# Editing a nanobody against the GEI-17 PINIT domain

The target is the PINIT domain of the Caenorhabditis elegans E3 SUMO-protein ligase GEI-17: KSNRPKKMYADNFEPLPLPFYDVISVLLKPVELHSSDSPTLKQTKQLQFPFLLTAEHISKISYRADVTPLPRYELQLRFFNLTEPVQGPQKDDFPLNCYARVDDSVVQLPNVIPTNKTNAEPKRPSRPVNITSNMNRYKKEHTVAVEWLADKRVWAAGVYFVHRV

The starting binder is a nanobody: EVQLVESGGGLVQPGGSLTLSCAASGFTLSNSIRAWYRQAPGKKRELVAGIFSSGNTLYMDSVKGRFTISRDNAKNSVYLQMNSLRAEDTAVYYCAAIGYDDYDNEYYWGQGTLVTVSS

In silico complex, binder last:
Amino acid sequence: KSNRPKKMYADNFEPLPLPFYDVISVLLKPVELHSSDSPTLKQTKQLQFPFLLTAEHISKISYRADVTPLPRYELQLRFFNLTEPVQGPQKDDFPLNCYARVDDSVVQLPNVIPTNKTNAEPKRPSRPVNITSNMNRYKKEHTVAVEWLADKRVWAAGVYFVHRV
Amino acid sequence: EVQLVESGGGLVQPGGSLTLSCAASGFTLSNSIRAWYRQAPGKKRELVAGIFSSGNTLYMDSVKGRFTISRDNAKNSVYLQMNSLRAEDTAVYYCAAIGYDDYDNEYYWGQGTLVTVSS
Repeated sequence: KSNRPKKMYADNFEPLPLPFYDVISVLLKPVELHSSDSPTLKQTKQLQFPFLLTAEHISKISYRADVTPLPRYELQLRFFNLTEPVQGPQKDDFPLNCYARVDDSVVQLPNVIPTNKTNAEPKRPSRPVNITSNMNRYKKEHTVAVEWLADKRVWAAGVYFVHRV
Repeated sequence: EVQLVESGGGLVQPGGSLTLSCAASGFTLSNSIRAWYRQAPGKKRELVAGIFSSGNTLYMDSVKGRFTISRDNAKNSVYLQMNSLRAEDTAVYYCAAIGYDDYDNEYYWGQGTLVTVSS
């Protein structure tokens, strides 16, 4: 019935549902962002993944809210930490030195949270990244690129088309 | 049902060349992105090259200038020309197609073809 595909996706986890968004489409099922090849040294890594938008996706993200009070649609890039087994849905979390772009457009990630703690690892707010403004509304074909400082932890990234309730 | 069948893998010397082919059935090229991924022993699968329906291409940095992806819409096929092969190119190479499934992007994979680069 189907091609017996080997999954590259991060399996056996569930993204935390977001209270003000309904997921309409999954444009990139979460893919693994690999750990460092060295057990002790951190390593900058980068990966790219193509994805598609339909004409309907493009129409909906281009829709002007000032014409009608209909709910808004957006595209979200979500990151997850998959290093340790976790019971229940996984919330958003970001790898170190995380950088992303869609095609040639740099994605604005949530800012690092200020801290007074000495030697604390930088943390970003646990929320999805709205990449709608990074999209060229005249194109169906896109590439998301992610760069991060890999350590022993394993991360994942996915792209979702959502509706704000 | 979508089927993707890779061919052309084998044993080759460093500096040599090899052409991989991938034929698809049950799937039209006009609605798809075609790509090659590879998986080396003990590593995760990674994108090597992609070609959009527009004809635009993308490549991982380590293969730029050495590998060329192309497509033949009439044969519903995609090719990967691999030149100047190195030991680190040893992997199972997978053909992929990315298409629509009720608004979802869905990846379809072939069974893989082994490329071994050694003297």

The site spans target strands carrying S25–L27, Q48–L52 and E141–T143, with loop residues M8 and T54 and helical E56 and H57. Numbering runs sequentially along each chain, without an antibody scheme.

All structures and binding changes here are computed, not measured. Each variant is made from, and compared with, the best design so far, called the incumbent.

## D102E

Is the D102E variant predicted to be better, worse or tied?

Result: Probably worse. D102 in CDR3 has no stable target contact, and the longer glutamate leaves the binder without a reliable placement. The contacts do not explain why.

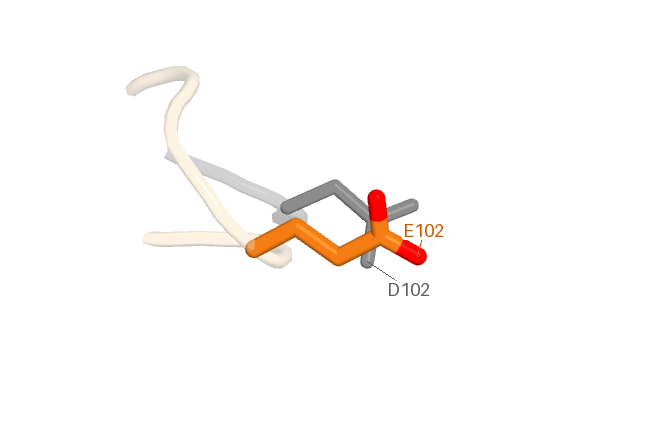
D102E, with no target residue near enough to draw; close-ups show old side chains gray, new ones orange and target residues blue. Each close-up shows one of several predicted models, with close polar atoms joined by dashes; the discussion ignores those that don't recur across predictions.

## Y107F

Does Y107F help, hurt or leave predicted binding alone?

Result: It hurts. Y107 in CDR3 rests against target M8, Y9 and L28 and hydrogen-bonds to the P50 backbone. Phenylalanine lacks only the hydroxyl, yet docking becomes uncertain, suggesting that this group helps seat the loop.

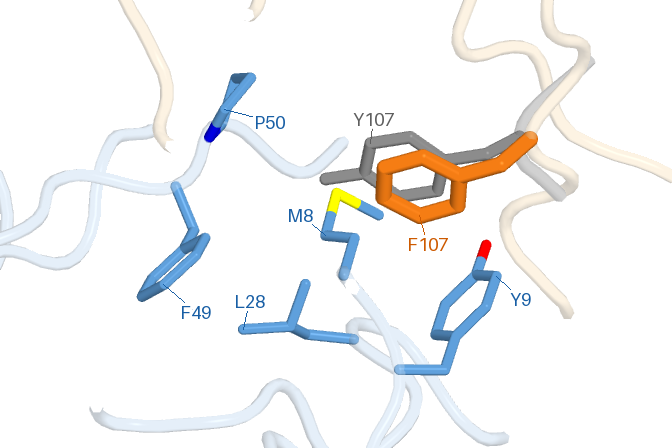
Y107F beside target M8, Y9, L28 and P50.

## Y100A/D102E

True or false: would Y100A/D102E boost predicted affinity?

Result: False; it probably falls. In CDR3, alanine removes the ring that meets target T54, and no dependable complex emerges. D102E is probably unfavorable alone, so Y100A cannot be singled out.

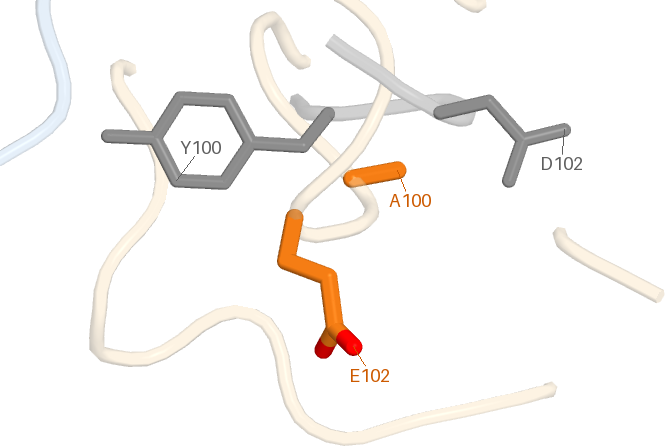
Y100A/D102E, with the old binder overlaid on the new pose and no target residue near enough to draw.

## I33F/S54N/Y103D

Is there any binding benefit from I33F/S54N/Y103D?

Result: None; it is a predicted liability. In the incumbent, CDR1's I33 sits against target P50, F51 and L52, CDR2's S54 hydrogen-bonds to target E141, and CDR3's Y103 backbone bonds to target S25. The variant cannot be placed confidently, and the blame cannot be divided.

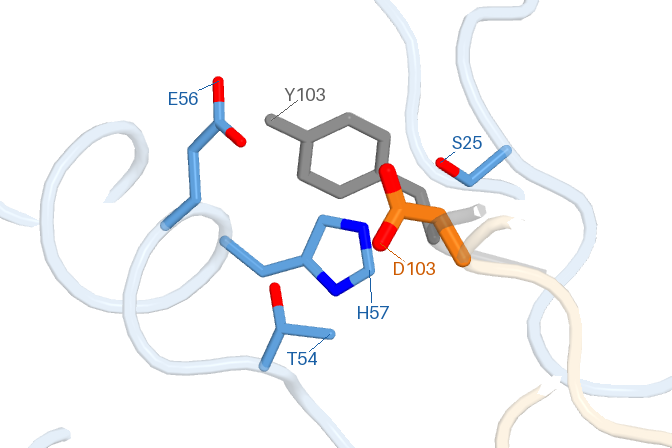
Y103D near target S25, T54, E56 and H57.

## I33M/N105I

Is I33M/N105I expected to increase affinity?

Result: No; a decrease is expected. N105 in CDR3 pairs backbones with target V26, contacts L27 and L52, and hydrogen-bonds to the L52 backbone. Isoleucine cannot make that side-chain bond, while methionine replaces I33 with something more flexible. Either could explain the unsettled docking.

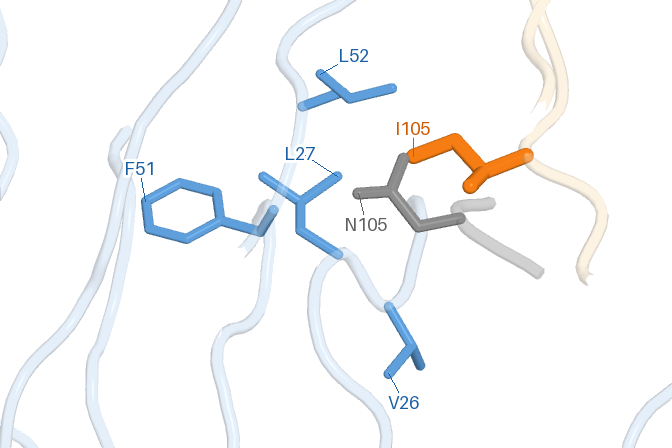
N105I beside target V26, L27, F51 and L52.

## N31D/D104Y

Does N31D/D104Y come out better, worse or tied?

Result: Far better in the model, and it becomes the incumbent. CDR1 position 31 goes from grazing target L52 to a salt bridge with target K140. In CDR3, Y104 gives up aspartate's hydrogen bond to the target V26 backbone and lies against V26 and K29, whose hydrocarbon portions plausibly suit a ring. The binder's Y59 backbone also gains a bond to target Q48.

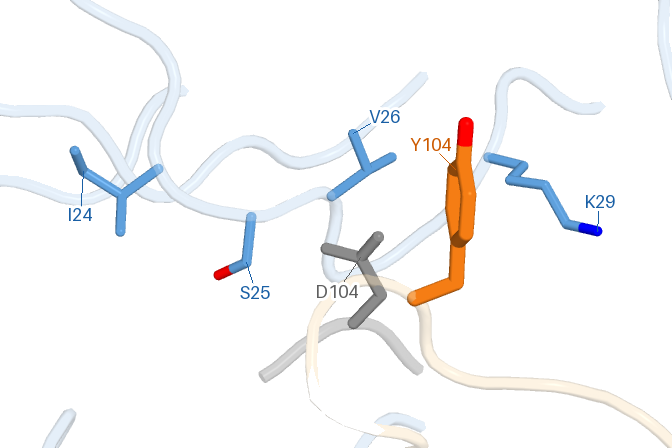
D104Y with target I24, S25, V26 and K29.

## I98W

Is I98W helpful, harmful or neutral for predicted binding?

Result: Very harmful. I98 in CDR3 only brushes target P50 and L52, yet tryptophan yields no convincing complex. The position may need a compact hydrophobic side chain to support the loop.

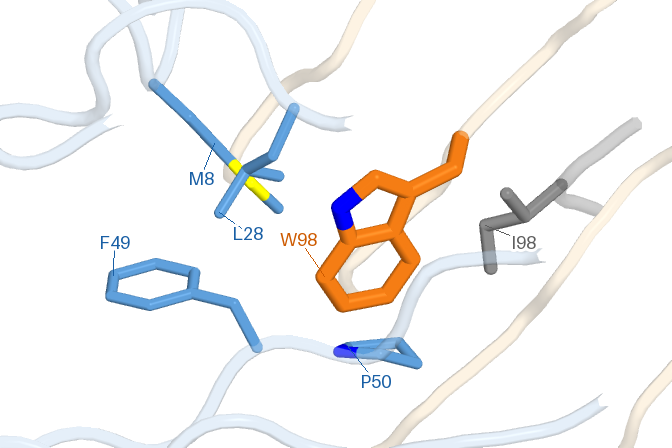
I98W near target M8, L28, F49 and P50.

## S32A/Y100A/Y104D

True or false: would S32A/Y100A/Y104D raise affinity?

Result: False; predicted affinity goes down. CDR1 position 32 has no lasting contact either way. Binder Y100 hydrogen-bonds to target S25 and touches L27, T54 and H57, whereas alanine meets only L52. Binder D104 regains its bond to target V26 but lacks tyrosine's packing. Either loss could contribute.

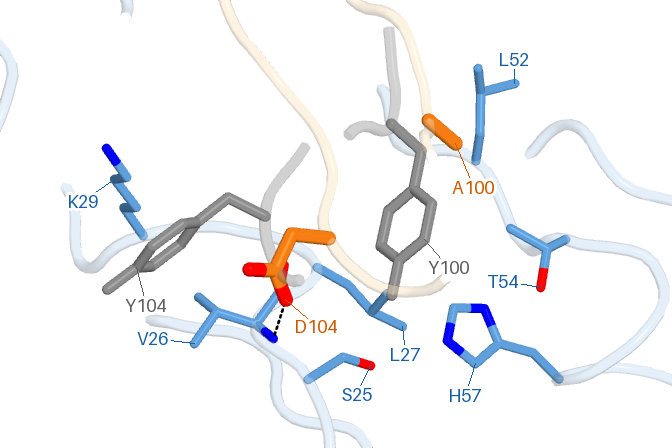
Y100A/Y104D among target S25, V26, K29, L52 and T54.

## D31V

Does D31V bring any binding benefit?

Result: No benefit and no harm are predicted, so D31 stays. Valine gives up the salt bridge to target K140 and just skims E141. The bridge appears dispensable, although new contacts from binder Q39 to target P5 and K6 may compensate.

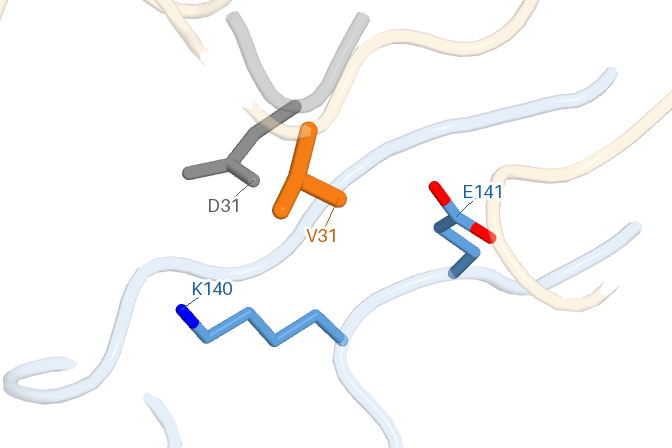
D31V beside target K140 and E141.

## I33Y/Y103L/Y104I

Is I33Y/Y103L/Y104I expected to increase affinity?

Result: No; a large decrease is expected, with no trustworthy placement. Binder Y103 and Y104 together cover target I24–V26 and K29, and smaller side chains may cover them poorly. Tyrosine at binder position 33 might also crowd the target's P50–L52 patch.

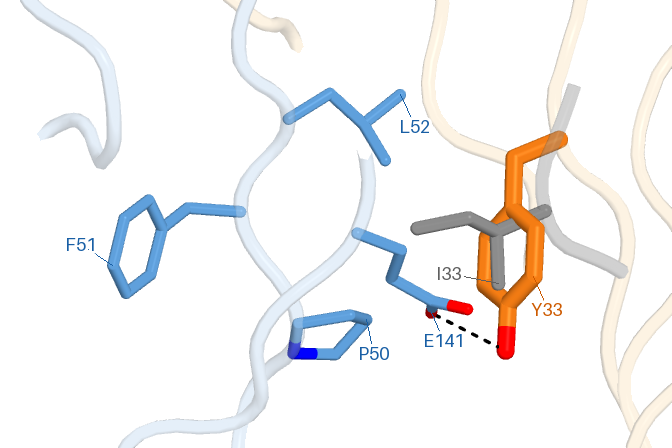
I33Y facing target P50, F51, L52 and E141.

## I98E

Which tag fits I98E: better, worse or tie?

Result: Far worse, by prediction. Glutamate puts a charge where isoleucine lightly meets the target's nonpolar P50 and L52, and docking becomes unreliable. As with tryptophan, such slight contacts hardly explain the loss, which hints at a structural role for I98.

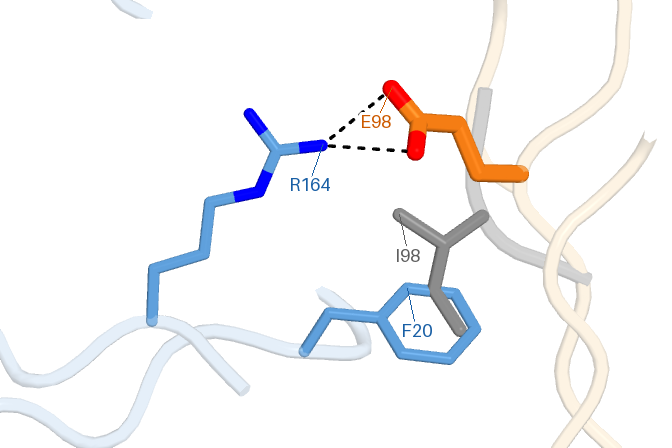
I98E, with the old binder overlaid on the new pose and target F20 and R164 drawn.

## S53K

Does S53K help, hurt or make no difference?

Result: It helps predicted binding and is carried forward. CDR2 position 53 loses its side-chain hydrogen bond to target E141 but keeps its backbone bond, while neighboring S54 gains bonds to E141. Lysine's charge may suit this acidic spot, although no salt bridge appears.

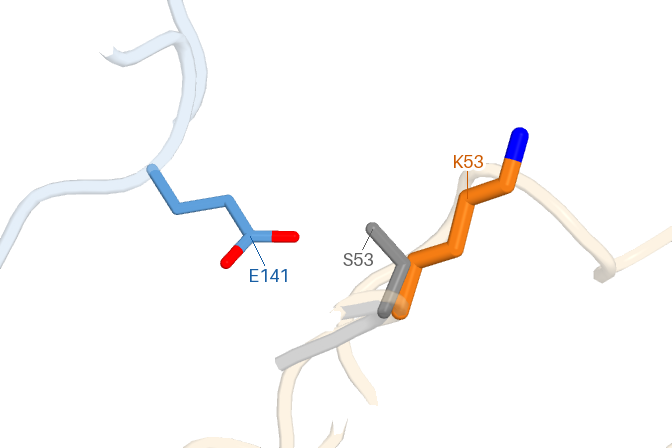
S53K beside target E141.

## K53S/G99V/Y100A

True or false: would K53S/G99V/Y100A boost affinity?

Result: True; predicted affinity rises, giving a new incumbent. Binder S53 recovers its side-chain bond to target E141. In CDR3, V99 makes no steady contact, and A100 trades tyrosine's broad contacts for target L52. Binder D102 now hydrogen-bonds to target S25 and T54, while binder Y103 loses packing. Removing the ring may let the loop resettle, but no edit is isolated.

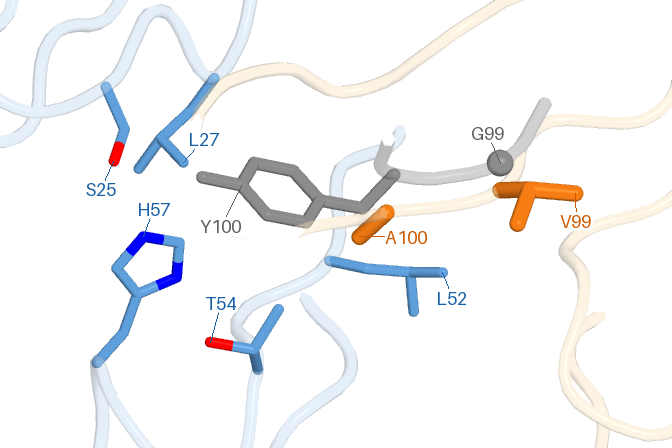
G99V/Y100A near target S25, L27, L52, T54 and H57.

## D101T/D102E/Y104G

Is there any binding benefit from D101T/D102E/Y104G?

Result: Neither benefit nor harm is predicted, and the incumbent stays. CDR3 position 101 remains marginal to the interface. Binder E102 loses the bond to target T54 and sits near like-charged E56, while G104 scarcely reaches target V26. New contacts with target S2 and N3 may offset these losses.

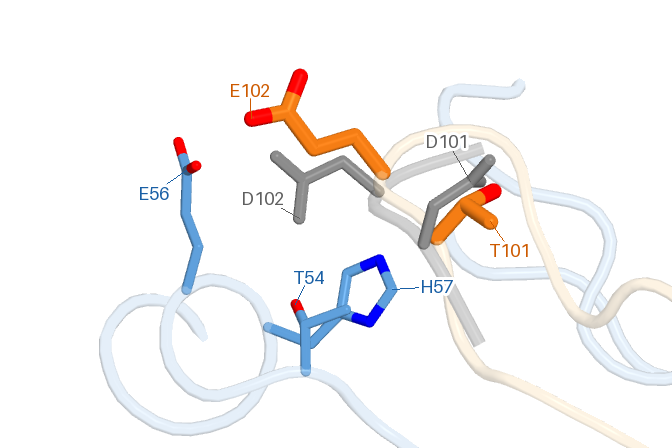
D101T/D102E beside target T54, E56 and H57.

## D102E/Y104D

Is D102E/Y104D expected to increase affinity?

Result: No; a large decrease is expected. Binder E102 loses aspartate's bonds to target S25, T54 and H57, and binder D104 swaps packing against target V26 for a bond to its backbone. Since the glycine-bearing variant ties, aspartate at 104 may cost more than losing the ring, though D101T clouds the comparison.

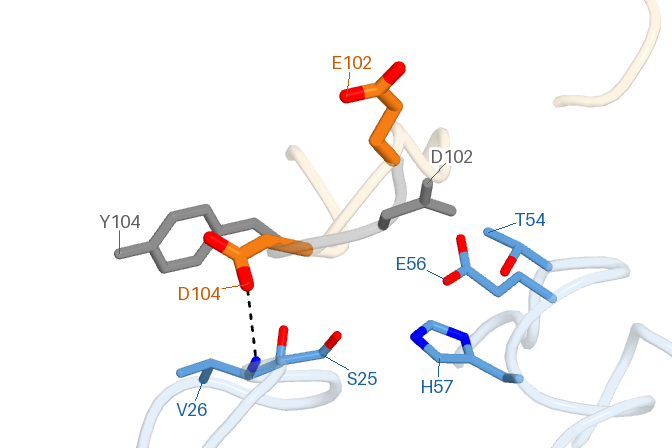
D102E/Y104D with target S25, V26, T54, E56 and H57.

## F52H/L58H/Y59T

Is F52H/L58H/Y59T modelled as better, worse or tied?

Result: Far worse, with no settled binding mode. In CDR2, F52 nestles against target P50, E141 and H142, while L58 and the Y59 backbone engage target Q48. More polar histidines may replace that packing poorly, but the edits are not separated.

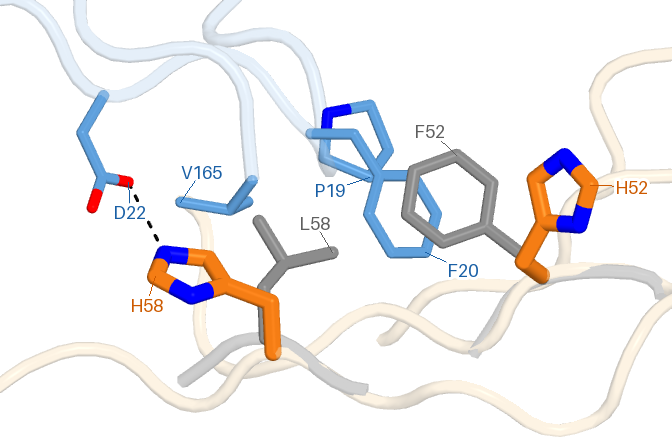
F52H/L58H, with the old binder overlaid on the new pose and target P19, F20, D22 and V165 drawn.

## D31N/A100Y/D101S

How does D31N/A100Y/D101S rate: helpful, harmful or neutral?

Result: Very harmful to predicted binding. Binder position 31 still grazes target L52, and S101 holds no steady contact. Binder Y100 gains hydrogen bonds to target S25 and H57, so local contacts do not explain the drop. The binder may shift, since its Y37 loses target M8 and its K44 loses a salt bridge to target E32.

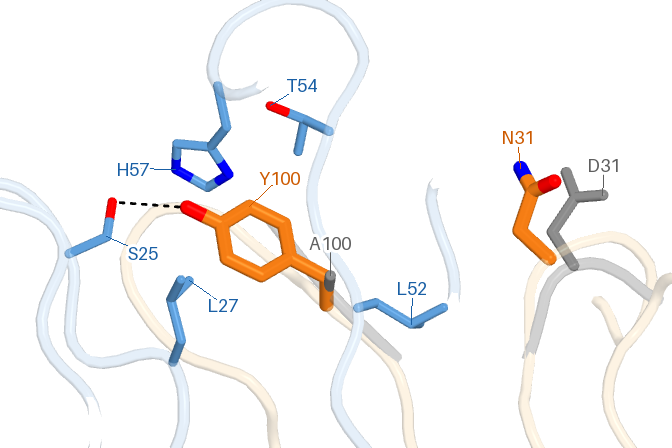
D31N/A100Y with target S25, L27, L52, T54 and H57.

## What does this target want?

The best design, N31D/G99V/Y100A/D104Y, has a confidently modelled interface and is predicted to bind far better than the start: EVQLVESGGGLVQPGGSLTLSCAASGFTLSDSIRAWYRQAPGKKRELVAGIFSSGNTLYMDSVKGRFTISRDNAKNSVYLQMNSLRAEDTAVYYCAAIVADDYYNEYYWGQGTLVTVSS

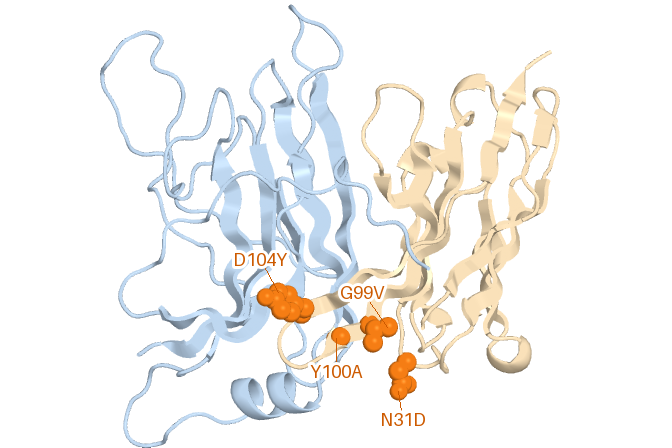
The final complex, with the target pale blue, the binder pale orange and side chains that differ from the start as orange spheres.

The predictions favor hydrophobic I33 and F52 around target P50, hydrogen bonds from binder positions 53 and 54 to target E141, and backbone pairing from Y103 and N105 to target V26. Binder Y37, Y107 and W109 supply aromatic packing for target M8, while binder K43 and K44 pair with target D37 and E32.

In CDR3, they favor isoleucine at 98, the combination of V99, small A100 and short, acidic D102, and an uncharged residue such as tyrosine at 104. Elsewhere, binder position 31 accepts aspartate or valine, and 53 accepts serine or lysine.

They argue against bulk or negative charge at 98, removing the Y107 hydroxyl and, less firmly, glutamate at 102 or aspartate at 104. Replacing I33, F52, Y103 or N105 also fares poorly, though always alongside other edits.